Client: My starting design is a 90-residue minibinder against a carrier domain-containing protein from Pseudomonadota, possibly a single domain of it.

Target: MTNDEIRSLLLQLIGDIAPEADPSSVADDADIREAFDLDSMDFANLVVAIHKRTGANIPEVDYRKLFTLGGAIAYVGKALGPSDSGG

Starting design: SPEEEYERVRARVRKEVYAIESEVKRKERRGELTAEVLDDFIKRVKEIIKALEDLVEEYSDAEELVEFLLFYISFLEYLLKKLERLRAAQ

In silico complex, binder last:
């Protein structure tokens, strides 16, 4: 998946968890917890949803790396590797 | 064993954090975040943050547990910021 594809997926999944959120103007360096008013349970559900859709394993020790949209894009892209195999 | 102890700590921390987050959301949905209720939540969130910071010191050599604790501390700090903002608007 490209970074743009990962970004679109992440915003979709956040929208499923926080349906009143408006994702259209969120900068990559923005804190997604503040931008989308996510509590810690919402964040854990987001990680589960990412795993279900992409297969990326995100251990709890790494959750803080996903606090920004750009950080989450980078982490998922690295976890999936450079190949776009249709998994 | 140390691993069983760490898991008991993790389970207790999750339960406490999820409980206070849920309580705040429930009051917010009901329009019950009065100044008095907000003052109580602010005090309680600060107490939980302090307790987790104490755990970070106690378990400072357990790297994965420390990262777990810091994750929940950062969410509690965000919650505290939100509560203080709402209180200032009262």
């Amino acid at each position: 998946m490209t970074n743009d594809e990962i970004r679109s997926l992440l915003l979709q999944l956040i929208g499923d968890i926080a349906p009143e959120a408006d994702p259209s103007s969120v900068a990559d360096d923005a804190d997604i917890r503040e931008a989308f008013d996510l509590d810690s349970m919402d964040f854990a559900n987001l990680v589960v949803a990412i795993h279900k859709r992409t297969g990326a394993n995100i251990p709890e020790v790494d959750y803080r790396k996903l606090f920004t949209l750009g950080g989450a894009i980078a982490y998922v892209g690295k976890a999936l590797g450079p190949s776009d195999s249709g998994g | 064993s140390p691993e069983e102890e760490y898991e008991r700590v993790r389970a207790r921390v999750r339960k406490e954090v999820y409980a206070i987050e849920s309580e705040v959301k429930r009051k917010e949905r009901r329009g019950e975040l009065t100044a008095e209720v907000l003052d109580d939540f602010i005090k309680r969130v600060k107490e939980i943050i302090k307790a987790l910071e104490d755990l970070v010191e106690e378990y400072s050599d357990a790297e994965e547990l420390v990262e777990f604790l810091l994750f929940y501390i950062s969410f509690l700090e965000y919650l505290l910021k939100k509560l203080e903002r709402l209180r200032a608007a009262q």

How does it sit?

Consultant: The structures are computed, and every change in binding is a prediction rather than a measurement. The binder uses its first and third helices. On helix 1, Arg14 pairs with the target's Glu60, and Lys25 with its Asp39 and Asp42. On helix 3, Phe71 and Phe75 both lie against the target's Phe43 and Phe67, while Glu67 pairs with its Arg64. Each round is compared with the incumbent, the best design so far.

Client: What happens with binder Arg14 to Lys?

Consultant: Predicted binding is about the same, so the starting design stays. The salt bridge to target Glu60 dwindles to a marginal contact, but lysine keeps a positive charge nearby, which may be enough.

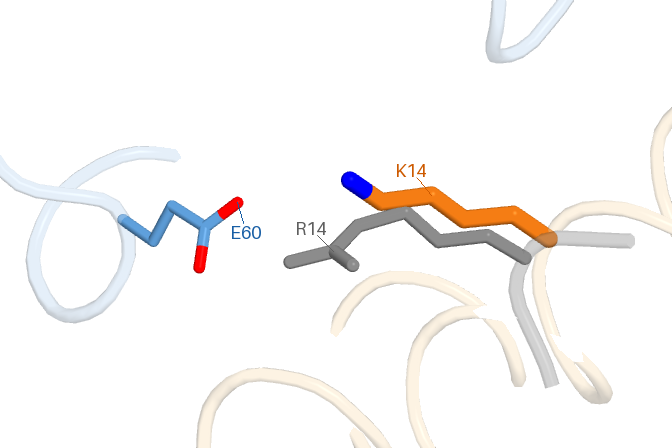
Arg14 to Lys beside target Glu60, with the old side chain gray, the new one orange and the target's residues blue. Dashes in these pictures mark polar contacts in a single prediction; the discussion ignores those that don't recur across predictions.

Client: And Phe75 to Asn, on helix 3?

Consultant: This is predicted to bind more tightly and becomes the incumbent. Phenylalanine rests against target Arg33, Asp39, Ser40, Phe43 and Phe67, whereas asparagine hydrogen-bonds to Arg33 and Ser40. Much of this site is polar, so an amide probably suits it better than a hydrophobic ring.

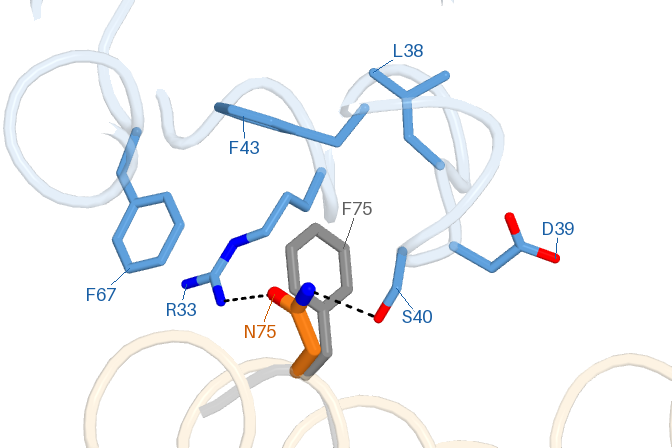
Phe75 to Asn among target Arg33, Asp39, Ser40, Phe43 and Phe67.

Client: What about Leu70 to Trp, on the same helix?

Consultant: Predicted binding is essentially unchanged, and leucine stays. Either side chain leans on target Arg64. A salt bridge appears between binder Arg85 and target Glu34, without evident benefit.

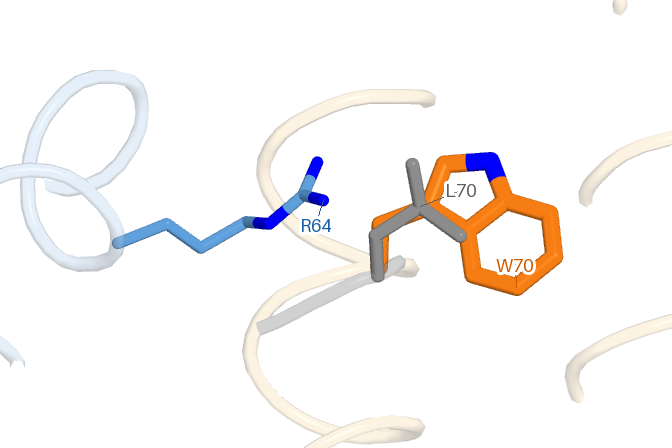
Leu70 to Trp beside target Arg64.

Client: How does Val17 to Asn fare, on helix 1?

Consultant: It is a poorer predicted binder. Valine only grazes target Ser40, and asparagine makes no lasting contact, so the contacts explain little. Asparagine's low preference for helices might contribute.

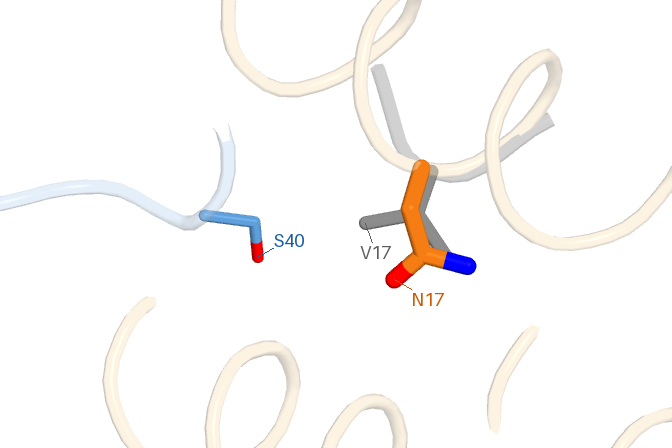
Val17 to Asn near target Ser40.

Client: And Leu70 to Tyr?

Consultant: The prediction is level with the incumbent, which stays. Tyrosine lies against target Arg64 just as leucine and tryptophan do, suggesting that an aromatic ring adds little to this contact.

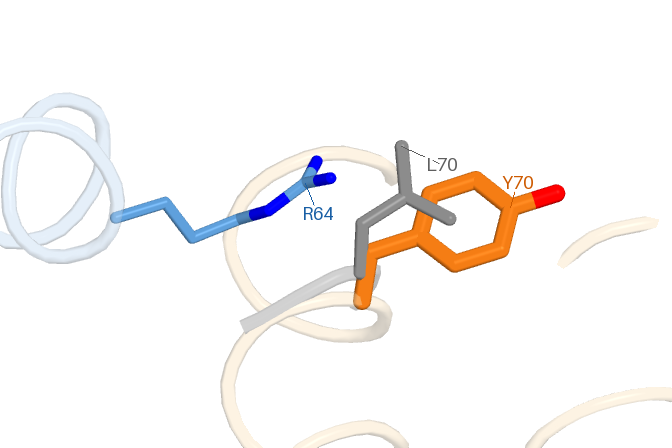
Leu70 to Tyr beside target Arg64.

Client: What does Glu67 to Trp do, on helix 3?

Consultant: That variant is predicted to bind more weakly. Tryptophan touches target Val61 and Arg64 but cannot replace glutamate's salt bridge to Arg64. Binder Leu70 and Phe71 also lose contact with that arginine, so the charge pair may help hold it where they can reach it.

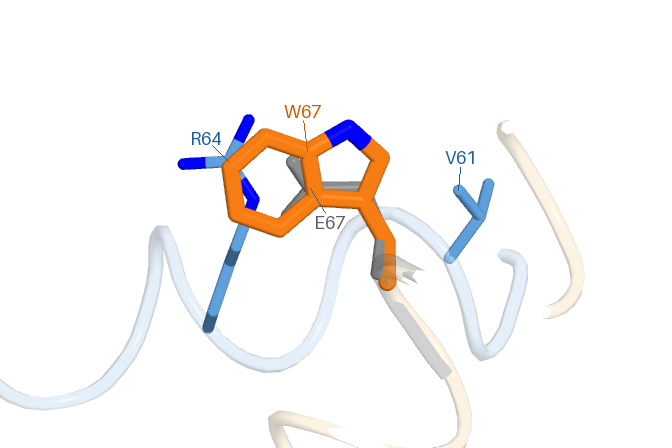
Glu67 to Trp with target Val61 and Arg64.

Client: What about Arg14 to Asn?

Consultant: It gives a poorer predicted binder. The short, neutral side chain has no steady contact with the target, so the salt bridge to Glu60 goes, along with binder Tyr72's hydrogen bond to that residue. Since lysine is tolerated, positive charge and reach seem to matter here.

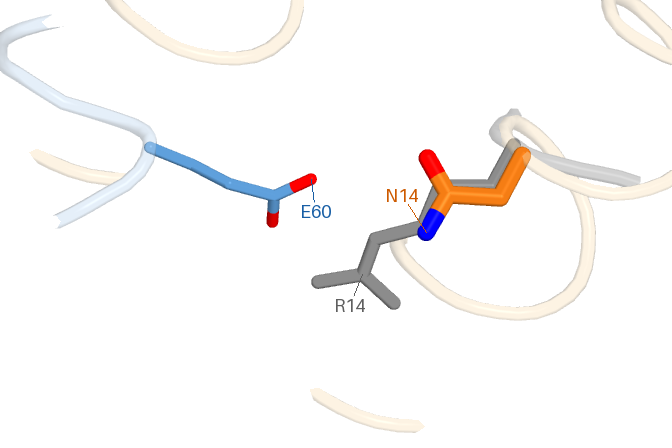
Arg14 to Asn near target Glu60.

Client: And Phe71 to Arg, on helix 3?

Consultant: This is predicted to bind far more weakly. Phenylalanine nestles among target Phe43, Tyr63, Arg64 and Phe67. With arginine, no reliable arrangement emerges, so its contacts are unknown. A positive charge plausibly fits badly in a largely aromatic patch beside another arginine.

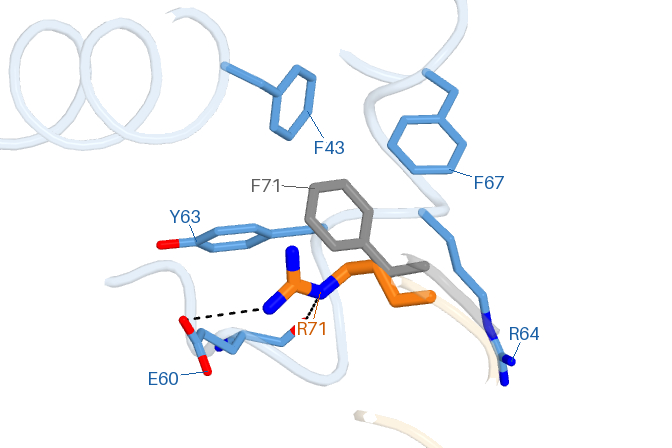
Phe71 to Arg with target Phe43, Tyr63, Arg64 and Phe67.

Client: What comes of Lys25 to Arg, on helix 1?

Consultant: It is a better predicted binder and is carried forward with Asn75. Arginine keeps lysine's salt bridges to target Asp39 and Asp42, adds one to Asp37, and hydrogen-bonds to the Asp37 backbone. Its broad guanidinium group can engage several oxygens at once, which apparently outweighs binder Glu28 now sitting near the like-charged Asp37.

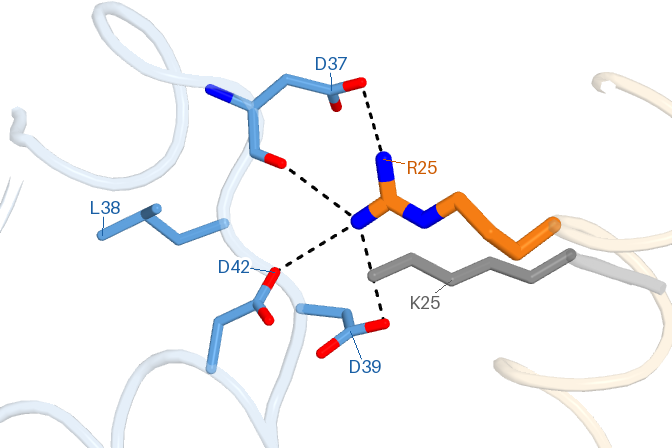
Lys25 to Arg with target Asp37, Asp39 and Asp42.

Client: And that Arg25 to Gln?

Consultant: The design is predicted to bind more weakly. Neutral glutamine only brushes target Asp39, giving up the salt bridges and the backbone hydrogen bond, which likely explains the decline. Elsewhere, binder Tyr72 loses its hydrogen bond to target Glu60, and binder Lys81 its salt bridge to target Glu34.

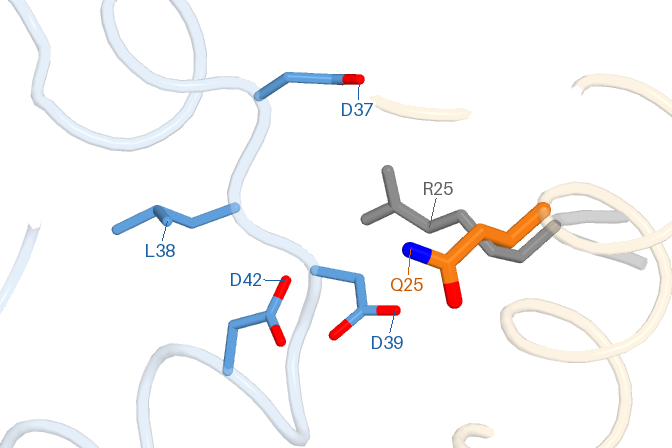
Arg25 to Gln with target Asp37, Asp39 and Asp42.

Client: How about Tyr72 to Ser, on helix 3?

Consultant: That makes a poorer predicted binder. Tyrosine rests on target Ser40 and hydrogen-bonds to target Glu60. Serine also carries a hydroxyl, but appears too short to keep either contact.

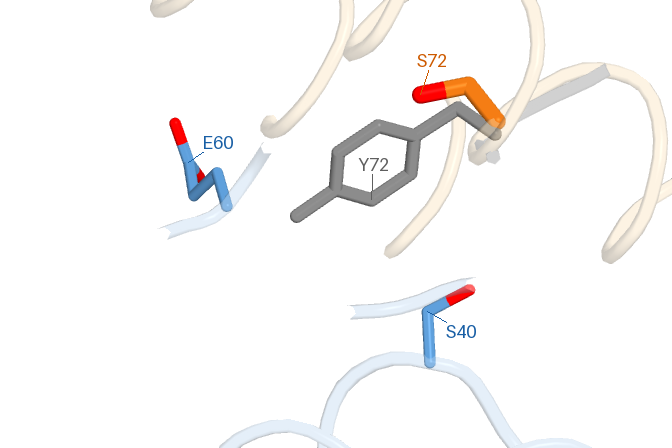
Tyr72 to Ser with target Ser40 and Glu60.

Client: What does Phe71 to Tyr give?

Consultant: There is no appreciable change in predicted binding, so phenylalanine stays. Tyrosine meets the same target residues, Phe43, Tyr63, Arg64 and Phe67. The site seems to accept the added hydroxyl without rewarding it.

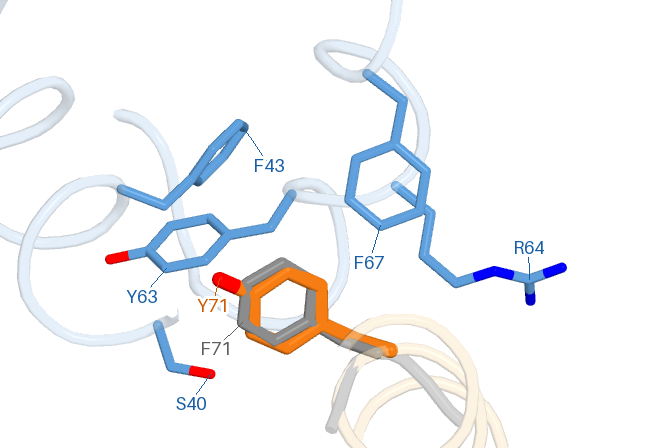
Phe71 to Tyr among target Phe43, Tyr63, Arg64 and Phe67.

Client: And Arg25 to Glu?

Consultant: It is predicted to bind more weakly. Arginine's network with the target's aspartates gives way to a negative charge near Asp39, where repulsion is likely. Binder Lys81 also loses its salt bridge to target Glu34. Together with glutamine, this argues for a positive charge here.

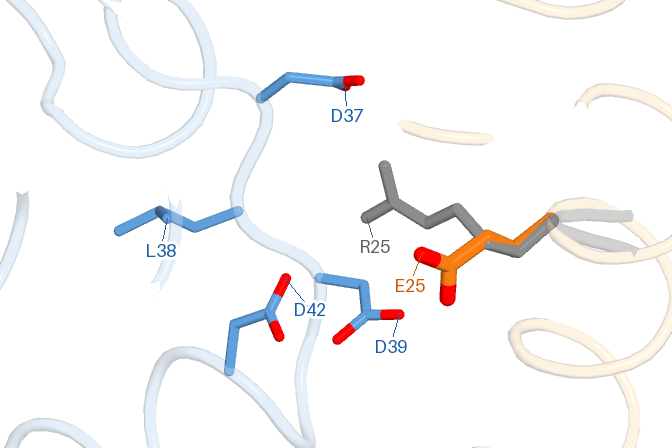
Arg25 to Glu with target Asp37, Asp39 and Asp42.

Client: What about the binder's Glu67 to Phe?

Consultant: The result is a poorer predicted binder. The ring keeps contact with target Val61 but forfeits the salt bridge to target Arg64. Hydrogen bonds from binder Tyr72 to target Glu60 and from binder Tyr78 to target Asp37 also vanish. Both aromatic replacements suggest that bulk cannot stand in for the charge pair.

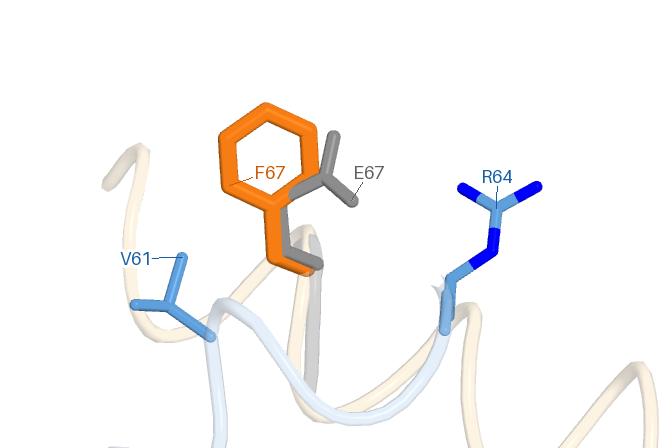
Binder Glu67 to Phe with target Val61 and Arg64.

Client: How does Tyr78 to Val fare, on helix 3?

Consultant: It is predicted to bind more tightly, and joins Asn75 and Arg25 in the incumbent. Tyrosine touches target Glu34 and hydrogen-bonds to target Asp37. Valine drops that bond and sits against both Arg33 and Glu34 of the target. A compact side chain may simply fit this helical surface better.

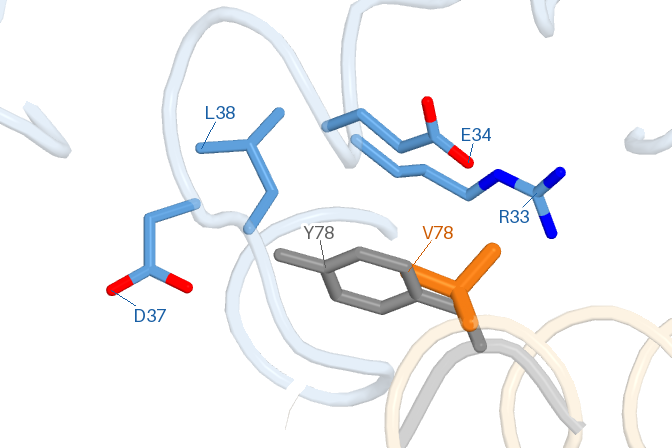
Tyr78 to Val with target Arg33, Glu34 and Asp37.

Client: And Phe71 to Glu?

Consultant: This mutation yields a poorer predicted binder. Of the ring's partners, glutamate keeps only target Tyr63, and it brings a like charge near target Glu60. Binder Glu67, Leu70 and Tyr72 lose their packing against target Val61, Arg64 and Ser40 respectively, though binder Lys81 gains some against target Glu34. The ring may therefore support its neighbours too.

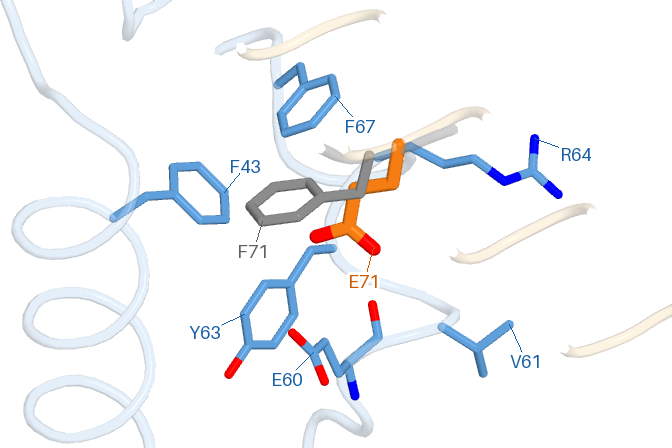
Phe71 to Glu with target Phe43, Glu60, Tyr63, Arg64 and Phe67.

Client: What happens with the binder's Glu64 to Asp, on helix 3?

Consultant: Predicted binding holds about steady, and glutamate stays. Both acids touch target Val61, so this small difference in length seems unimportant.

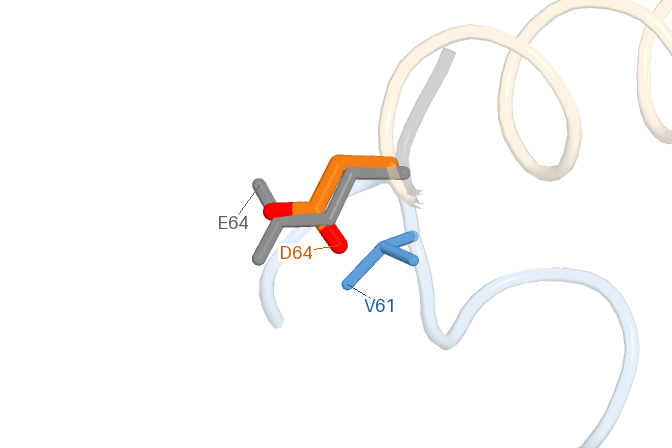
Binder Glu64 to Asp beside target Val61.

Client: And Tyr72 to Phe?

Consultant: It is predicted to bind about as tightly as the incumbent, which keeps tyrosine. Phenylalanine still rests on target Ser40 but cannot hydrogen-bond to target Glu60. Set beside the serine round, this suggests that the ring matters more than the hydroxyl.

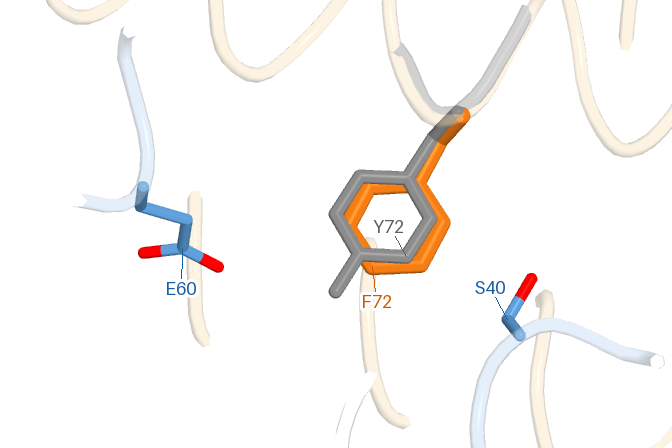
Tyr72 to Phe with target Ser40 and Glu60.

Client: What about Phe71 to Trp?

Consultant: It is a far poorer predicted binder. Tryptophan keeps target Phe43, Tyr63, Arg64 and Phe67 as partners and even adds Ser40, so the contacts alone do not explain the drop. Since tyrosine is tolerated, the larger double ring may be an awkward shape for the site.

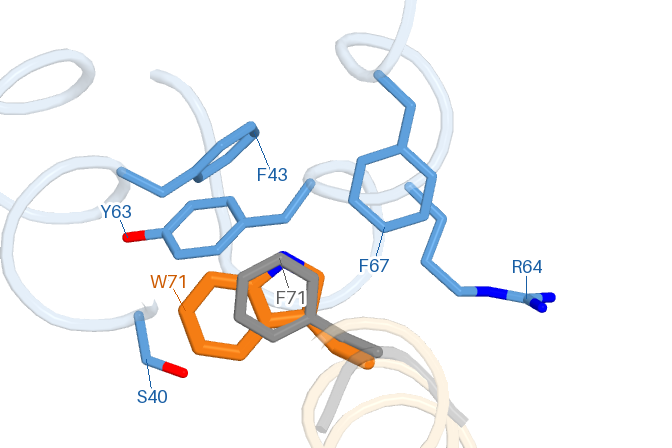
Phe71 to Trp among target Ser40, Phe43, Tyr63, Arg64 and Phe67.

Client: Which design ranks best overall?

Consultant: The one combining Lys25 to Arg, Phe75 to Asn and Tyr78 to Val. It is predicted to bind far more tightly than the starting design, and its interface is modelled with confidence.

Its sequence: SPEEEYERVRARVRKEVYAIESEVRRKERRGELTAEVLDDFIKRVKEIIKALEDLVEEYSDAEELVEFLLFYISNLEVLLKKLERLRAAQ

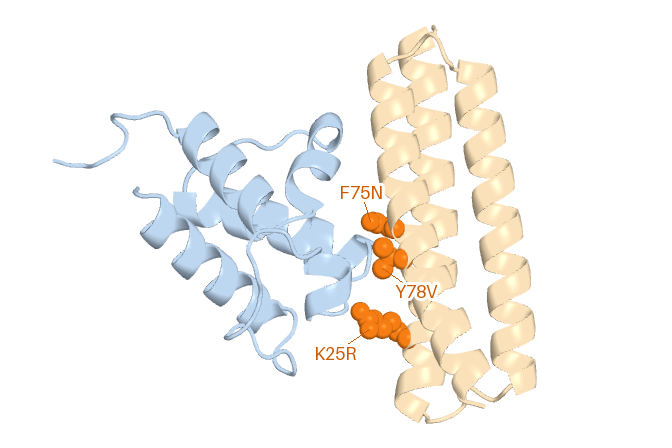
The whole final complex, with the target pale blue, the binder pale orange and the side chains that differ from the start as orange spheres.

Client: So what does this target want from a binder?

Consultant: The predictions favor an aromatic centre flanked by complementary charges. Binder position 71 does best with phenylalanine or tyrosine against the target's Phe43, Tyr63 and Phe67, and position 72 with either ring over target Ser40. Nearby, they prefer smaller residues: asparagine at 75, hydrogen-bonding to target Arg33 and Ser40, and valine at 78.

Among the charges, they favor arginine at binder position 25 for the target's Asp37, Asp39 and Asp42, arginine or lysine at 14 for its Glu60, and glutamate at 67 for its Arg64. Binder positions 64 and 70 tolerate the replacements tried.

The predictions count most heavily against arginine or tryptophan at binder position 71. They also disfavor glutamate there, glutamine or glutamate at 25, aromatic rings at 67, serine at 72, and asparagine at 14 or 17.